Mutating a nanobody against translation initiation factor IF-1

The surface this nanobody covers on translation initiation factor IF-1 consists of the N-terminal segment, the strand it leads into, and nearby loops and strands. Glutamates lie among leucines and aromatic residues here, so a binder meets negative charge, greasy side chains and exposed backbone close together.

Target sequence: MAKEELLEFPGTVSELLPNATFRVKLENDHEIIAHTAGKMRKNRIRVLAGDKVLVEMTPYDLTKGRITYRFK

Starting nanobody: EVQLVESGGGVVQPGRSLRLSCAASGFTISDYEMHWVRQAPGKGLEWIGNINDGGSTEYNPSLKSLVTISRDDSTNTLYLQMNSLRAEDTAIYYCARIRYASRSYGHTYWGKGTLVTVSS

Structure prediction before any mutation:
């Protein structure tokens, strides 16, 4: 059974954007646009500039991601 | 210490071919999926493809006719062969060992990139 696997990158939130979206800087200063995963919204986890996060992305679009975890 | 060092970039004429290398140290390259990713000036990252630990490759459908990924386990080196280069292939090319979201272990490592400029 083949499964599509998502790639996961650590990053730092550089800017808050409208509609619960965020600019995230990955390693080597690559920037992507991300939104929080539904799980994080359900748990009311707020994401702020400077927060360290994990972002998952499909290989077919490495300009957009989904924040799935915020480090304390 | 994990390191990835890309090389082989430079200025090439349109229509030419170029092979990039990625020297890996601090881990055995054949134990991991390895990826090539590029970033054109002013653009976002574009995934090129990967080679898994069994040697099977997968490519971005938009590029698959133009690129081939291979590796040499004896030198711990990953390769990207690019053919019929066009101006739009101008970019910084990175090799990477990328963690999958479904796994609870591993870290993502990027090389510093090598610049390829396709210009007449």
């Amino acid at each position: 059974m083949a499964k599509e696997e998502l790639l996961e990158f650590p990053g730092t939130v550089s800017e808050l954007l409208p509609n619960a979206t965020f600019r995230v800087k990955l390693e080597n200063d690559h920037e992507i646009i991300a939104h929080t995963a539904g799980k994080m919204r359900k748990n009311r986890i707020r994401v702020l500039a400077g927060d360290k996060v994990l972002v998952e992305m499909t290989p077919y679009d490495l300009t957009k991601g989904r924040i799935t975890y915020r480090f304390k | 210490e994990v390191q990835l060092v890309e090389s082989g970039g430079g200025v090439v004429q349109p229509g030419r071919s170029l092979r990039l290398s990625c020297a890996a140290s601090g881990f055995t390259i054949s134990d991991y999926e390895m990826h090539w990713v590029r970033q054109a000036p002013g653009k976002g990252l574009e995934w090129i493809g990967n080679i898994n630990d069994g040697g099977s490759t997968e490519y971005n459908p938009s590029l698959k006719s133009l690129v081939t990924i291979s590796r040499d386990d004896s030198t711990n080196t990953l390769y990207l062969q690019m053919n019929s280069l066009r101006a739009e292939d101008t970019a910084i090319y990175y090799c990477a060992r990328i963690r999958y979201a479904s796994r609870s272990y591993g870290h993502t490592y990027w090389g510093k990139g090598t610049l390829v400029t396709v210009s007449s």

Numbering runs sequentially along each chain, with no antibody scheme. All structures here, and all verdicts on whether a mutation helps binding, come from computation rather than measurement.

In the starting model, the nanobody's CDR3 loop runs alongside target residues Glu5 to Phe9, making backbone hydrogen bonds. Its framework covers a second patch, with Leu45 against the target's His30 and Leu62, and Trp47 against Pro59, Tyr60 and Leu62. Each step mutates the best design so far, called the parent, and is compared with it.

1. Changing isoleucine 98 to methionine and arginine 99 to serine, both in CDR3, is predicted to weaken binding. In the parent, Ile98 rests against the target's Leu7 and Phe9, while Arg99 holds target Glu8 through a backbone hydrogen bond and a salt bridge. Serine cannot supply that charge, and methionine is more flexible than isoleucine. Either could matter, but the variant has no reliable bound model to inspect. The parent stays.

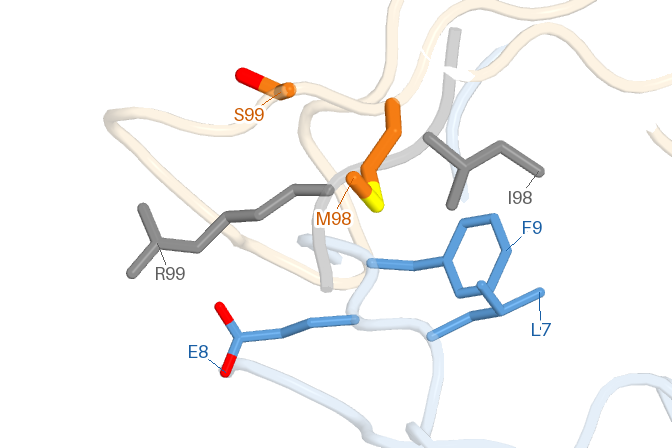
Isoleucine 98 to methionine and arginine 99 to serine, overlaid on the parent's pose near target Leu7, Glu8 and Phe9, with old side chains gray, new ones orange and target residues blue. Here and below, any dashes link polar atoms that lie close in one sampled model; the discussion ignores those that don't recur across predictions.

2. With serine 102 to lysine and threonine 108 to lysine in CDR3, predicted affinity falls sharply. Ser102 has no stable contact in the parent, but Thr108 hydrogen bonds to the backbone of target Glu8 and touches Phe9. The variant cannot be placed with confidence. Lysines may look attractive near an acidic segment, yet one plausibly fits poorly where a short threonine reaches the backbone. Both mutations are dropped.

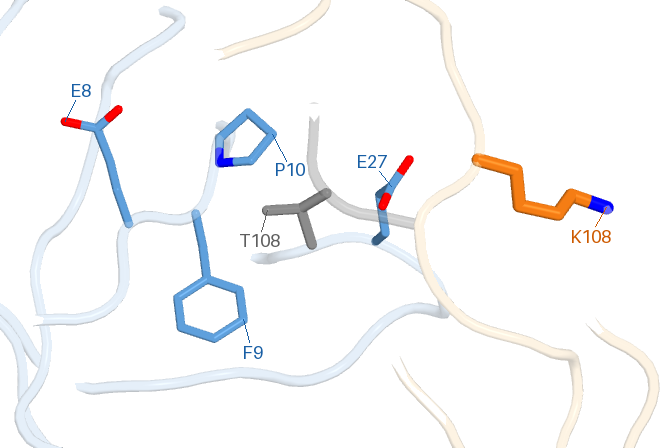
Threonine 108 to lysine, overlaid on the parent's pose near target Glu8, Phe9, Pro10 and Glu27.

3. Alanine 101 to valine, in CDR3, is predicted to be neutral. Valine keeps the backbone hydrogen bond to target Leu6 and the packing against Leu6 and Glu8, while losing alanine's contact with Glu56. There seems to be room for two extra methyl groups but no reward for them, so alanine stays.

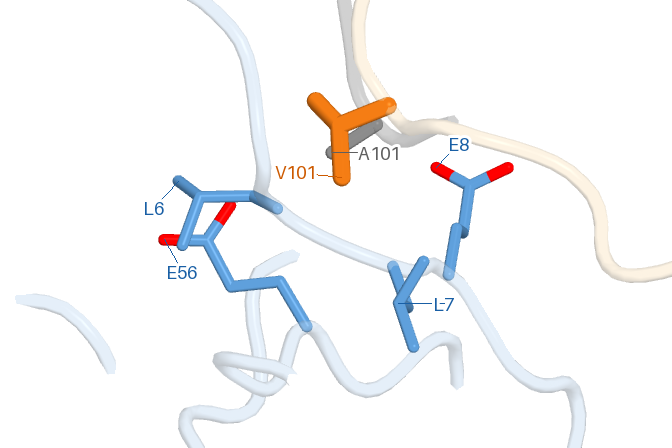
Alanine 101 to valine beside target Leu6, Leu7, Glu8 and Glu56.

4. Pairing tyrosine 32 to phenylalanine in CDR1 with tyrosine 100 to isoleucine in CDR3 leaves computed binding about the same. Position 32 makes no lasting contact in either form. Tyr100 lies against target Glu5 and Leu7, whereas isoleucine reaches only Glu5, which suggests that the ring's contact with Leu7 is dispensable here. The parent is retained.

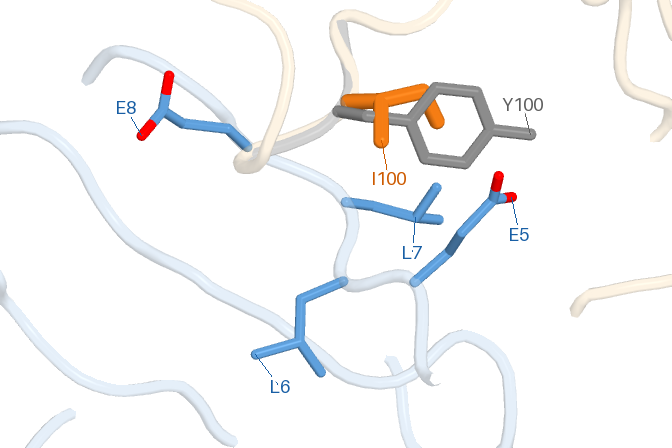
Tyrosine 100 to isoleucine beside target residues Glu5 to Glu8.

5. Isoleucine 98 to methionine together with alanine 101 to tyrosine is predicted to be strongly deleterious. The parent uses these CDR3 residues to cover target Leu7 and Phe9, and Leu6, Glu8 and Glu56, respectively. No trustworthy pose emerges for the variant. A large ring at 101 might push the paired backbones apart, though methionine may share the blame. Neither is kept.

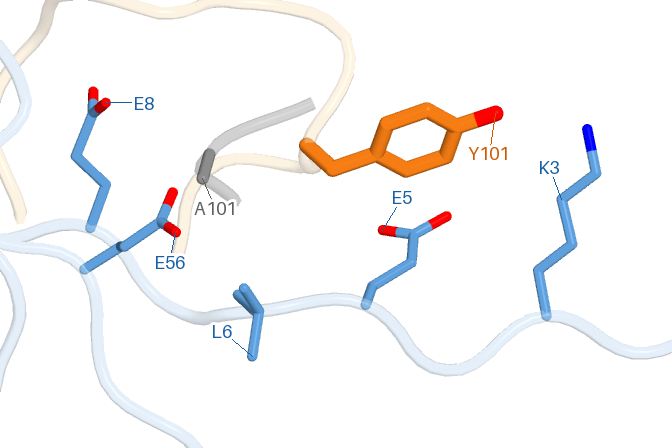
Alanine 101 to tyrosine, overlaid on the parent's pose near target Leu6, Glu8 and Glu56.

6. On its own, alanine 101 to leucine makes computed binding go down. Alanine sits close to target Leu6, Glu8 and Glu56, with its backbone bonded to Leu6, and the leucine variant's placement is uncertain. Since valine is tolerated, a reasonable inference is that this site accepts small side chains and begins to penalize longer ones. Alanine remains.

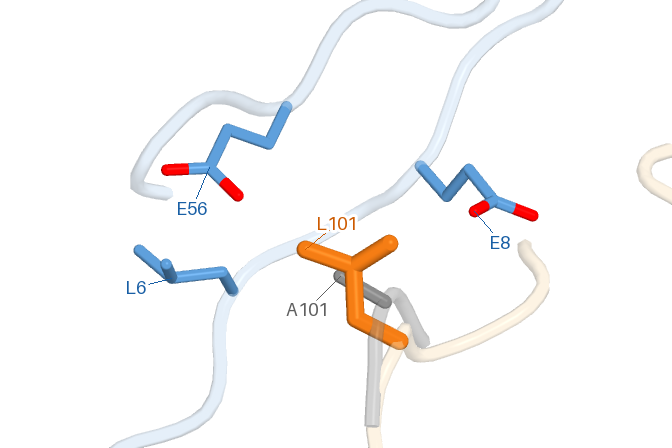
Alanine 101 to leucine beside target Leu6, Glu8 and Glu56.

7. Tyrosine 100 to threonine and arginine 103 to serine, both in CDR3, are predicted to be harmful as a pair. Tyr100 covers target Glu5 and Leu7 in the parent, and Arg103 only grazes Glu5. The mutations remove packing surface and a positive charge beside an acidic residue. Either loss could explain the result, although the new contacts cannot be modelled reliably. The parent is unchanged.

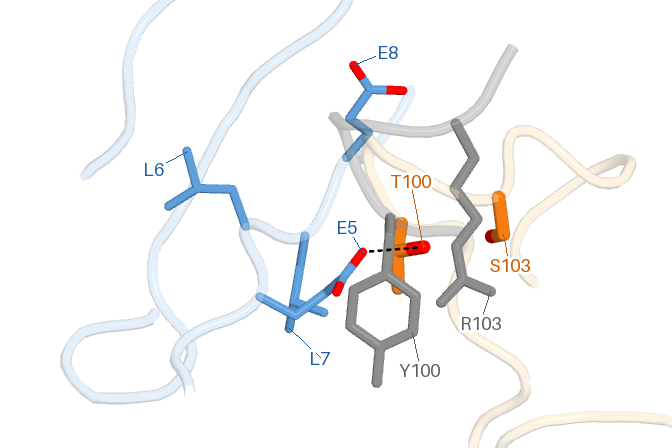
Tyrosine 100 to threonine and arginine 103 to serine beside target residues Glu5 to Glu8.

8. With glutamate 58 to tyrosine in CDR2 and tyrosine 105 to lysine in CDR3, predicted affinity rises. Glu58 hydrogen bonds to target Tyr60, whereas the new tyrosine lies against Met1, whose flexible, nonpolar side chain suits an aromatic face. Position 105 has no persistent contact before or after. Both mutations also make the nanobody more positive, which may suit this glutamate-rich surface, so the credit cannot be assigned to either alone. This variant becomes the parent.

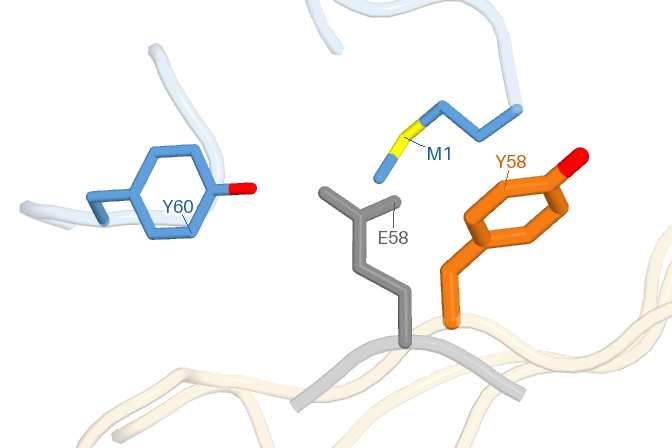
Glutamate 58 to tyrosine beside target Met1 and Tyr60.

9. Combining tyrosine 100 to threonine with alanine 101 to leucine is predicted to weaken binding. In the new parent, Tyr100 touches target Met1, Glu5 and Leu7, and threonine retains only Glu5. Leu101 keeps the backbone bond to target Leu6 and the packing with Leu6 and Glu56, and adds Glu8. Leucine can therefore be accommodated, though perhaps at a cost, given step 6. Reduced packing at 100 may contribute too. The pair is discarded.

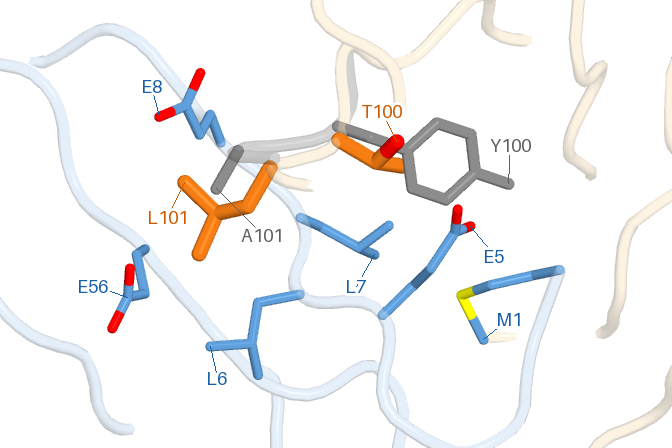
Tyrosine 100 to threonine and alanine 101 to leucine beside target Met1, Glu5 to Glu8, and Glu56.

10. Alanine 101 to valine, now in the parent from step 8, is predicted to be harmless but brings no gain. The backbone bond to target Leu6 and the contacts with Leu6 and Glu56 survive, and valine also reaches Glu8. An additional contact need not improve a design, and alanine is retained.

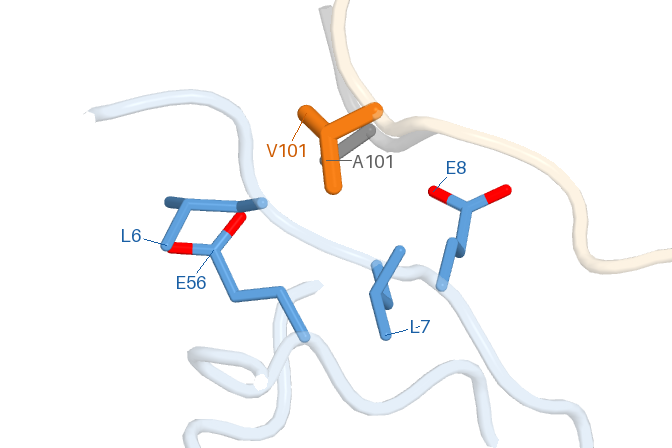
Alanine 101 to valine among target Leu6, Leu7, Glu8 and Glu56.

11. After glutamate 33 to tryptophan in CDR1 and isoleucine 98 to valine in CDR3, computed binding goes down steeply. Glu33 hydrogen bonds to the backbone of target Met1, although it sits near the like-charged Glu5. Tryptophan would relieve that repulsion but replace the hydrogen bond acceptor with a bulky ring, while valine shortens the side chain covering target Leu7 and Phe9. Without a dependable pose, both remain possible causes. The parent stands.

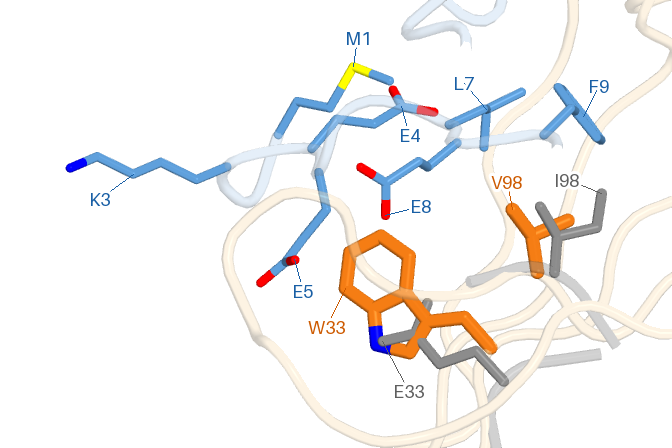
Glutamate 33 to tryptophan and isoleucine 98 to valine near target Met1, Glu5, Leu7 and Phe9.

12. Aspartate 53 to glutamate, in CDR2, is predicted to be beneficial. The mutation keeps the negative charge and lengthens the side chain by one methylene. Neither residue consistently touches the target, so the contacts do not explain the gain. Glu53 is carried forward.

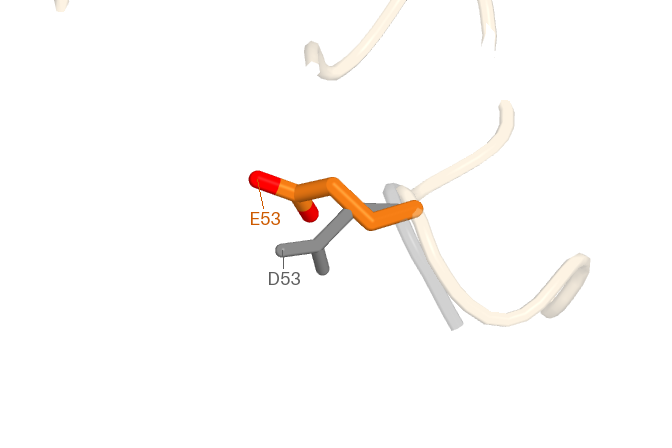
Aspartate 53 to glutamate, with no target residue near enough to draw.

13. Isoleucine 29 to phenylalanine in CDR1 and histidine 107 to glycine in CDR3 are together predicted to strengthen binding. Neither position holds a stable target contact before or after. Elsewhere, however, the nanobody's Thr108 gains packing against target Pro10, and its Glu33 is no longer close to target Glu5. The loops may be settling differently, through glycine's backbone freedom, phenylalanine's internal packing, or both. The two mutations join the parent.

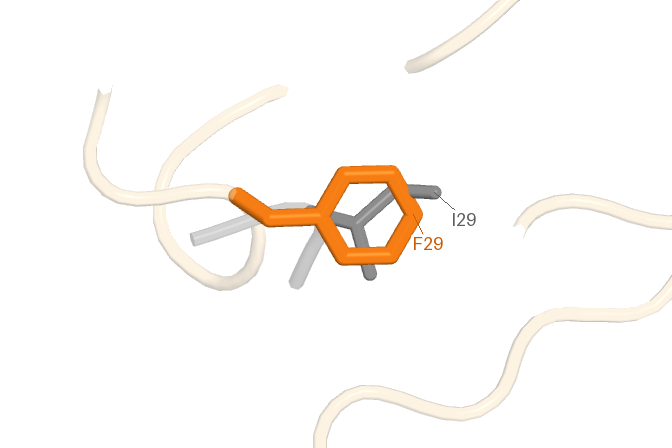
Isoleucine 29 to phenylalanine, with no target residue close enough to show.

14. Glutamate 33 to methionine in CDR1, combined with alanine 101 to phenylalanine in CDR3, is predicted to be very harmful. Methionine is a poor substitute in Glu33's hydrogen bond to the target's Met1 backbone, and phenylalanine puts a ring where alanine nestles against target Leu6 and Glu56. Crowding would fit the earlier results at 101, but the bound arrangement is uncertain and the effects cannot be separated. Neither mutation is adopted.

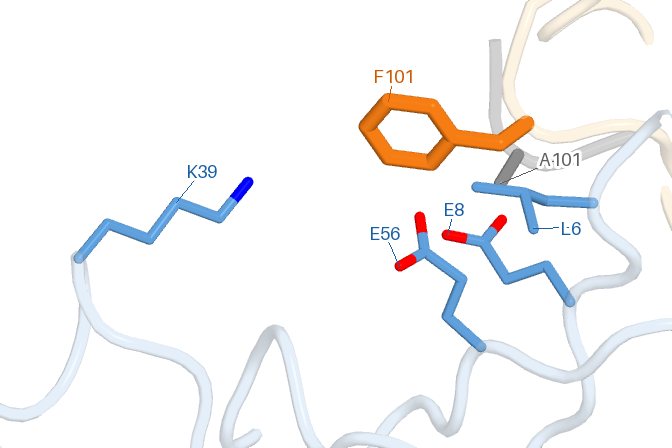
Alanine 101 to phenylalanine near target Leu6, Glu8, Lys39 and Glu56.

15. With isoleucine 98 to arginine alone, predicted affinity falls a long way. Isoleucine gives the target's Leu7 and Phe9 a compact hydrophobic partner. Arginine yields no convincing complex, probably because its long, charged side chain is costly to bury against those residues, despite the glutamates nearby. Ile98 stays.

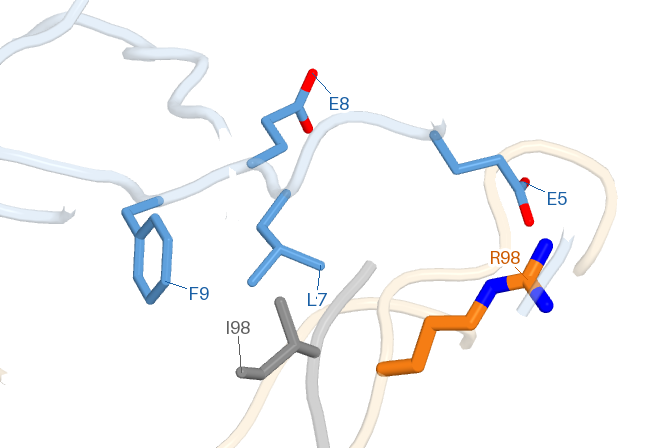
Isoleucine 98 to arginine, overlaid on the parent's pose near target Glu5, Leu7, Glu8 and Phe9.

16. Isoleucine 98 to valine plus tyrosine 100 to threonine is predicted to be severely deleterious. Valine still touches target Leu7 and Phe9. Threonine keeps Glu5 and Leu7 and even hydrogen bonds to Glu5, but loses Met1. The nanobody's Glu33 also loses its bond to Met1, and its Ala101 no longer packs against target Leu6 or Glu56. Shrinking both side chains appears to loosen the surrounding interface, so the parent is kept.

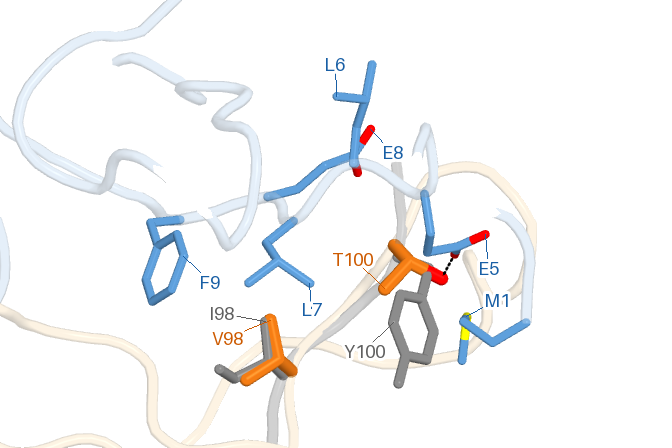
Isoleucine 98 to valine and tyrosine 100 to threonine beside target Met1 and Glu5 to Phe9.

The best design overall comes from step 13 and is predicted to bind far better than the starting nanobody, although its modelled interface is only moderately confident. It carries isoleucine 29 to phenylalanine, aspartate 53 to glutamate, glutamate 58 to tyrosine, tyrosine 105 to lysine and histidine 107 to glycine.

Final nanobody: EVQLVESGGGVVQPGRSLRLSCAASGFTFSDYEMHWVRQAPGKGLEWIGNINEGGSTYYNPSLKSLVTISRDDSTNTLYLQMNSLRAEDTAIYYCARIRYASRSKGGTYWGKGTLVTVSS

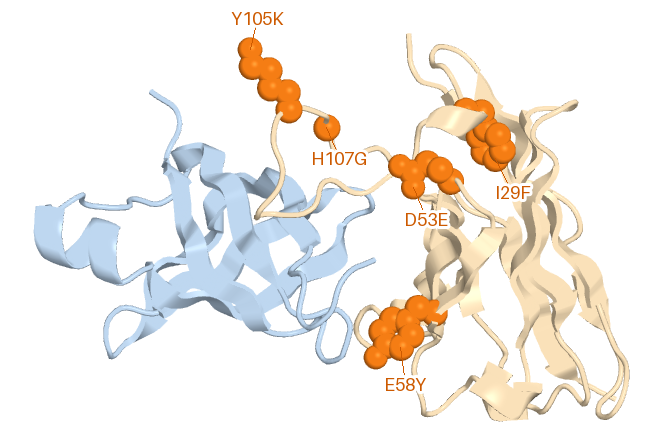
The whole final complex, with the target pale blue, the nanobody pale orange and side chains that differ from the start as orange spheres.

Against this target, the predictions favor a CDR3 that pairs with the backbone of Leu6 and Glu8, here through the nanobody's Arg99, Ala101 and Thr108. The preferred side chains are a hydrophobic isoleucine at 98 for target Leu7 and Phe9, a small alanine or valine at 101, and tyrosine at 100, where isoleucine also appears tolerable. In the final model, the target's glutamates have polar partners: Arg99 for Glu8, and Ser102 and Arg103 for Glu5.

Around that core, the nanobody's Leu45, Trp47 and Trp110 cover target Leu62, Tyr60 and Phe9, though no step tests them. Its Tyr58 ends up against both Met1 and Tyr60, and its Glu33 bonds to the Met1 backbone. Loop positions without direct contacts also deserve attention, since every predicted gain involves one.

The predictions argue most directly against arginine at 98 and leucine at 101. On the less certain evidence of paired mutations, they also disfavor aromatic rings at 101, methionine or valine at 98, threonine at 100, and giving up Glu33, Arg99 or Thr108.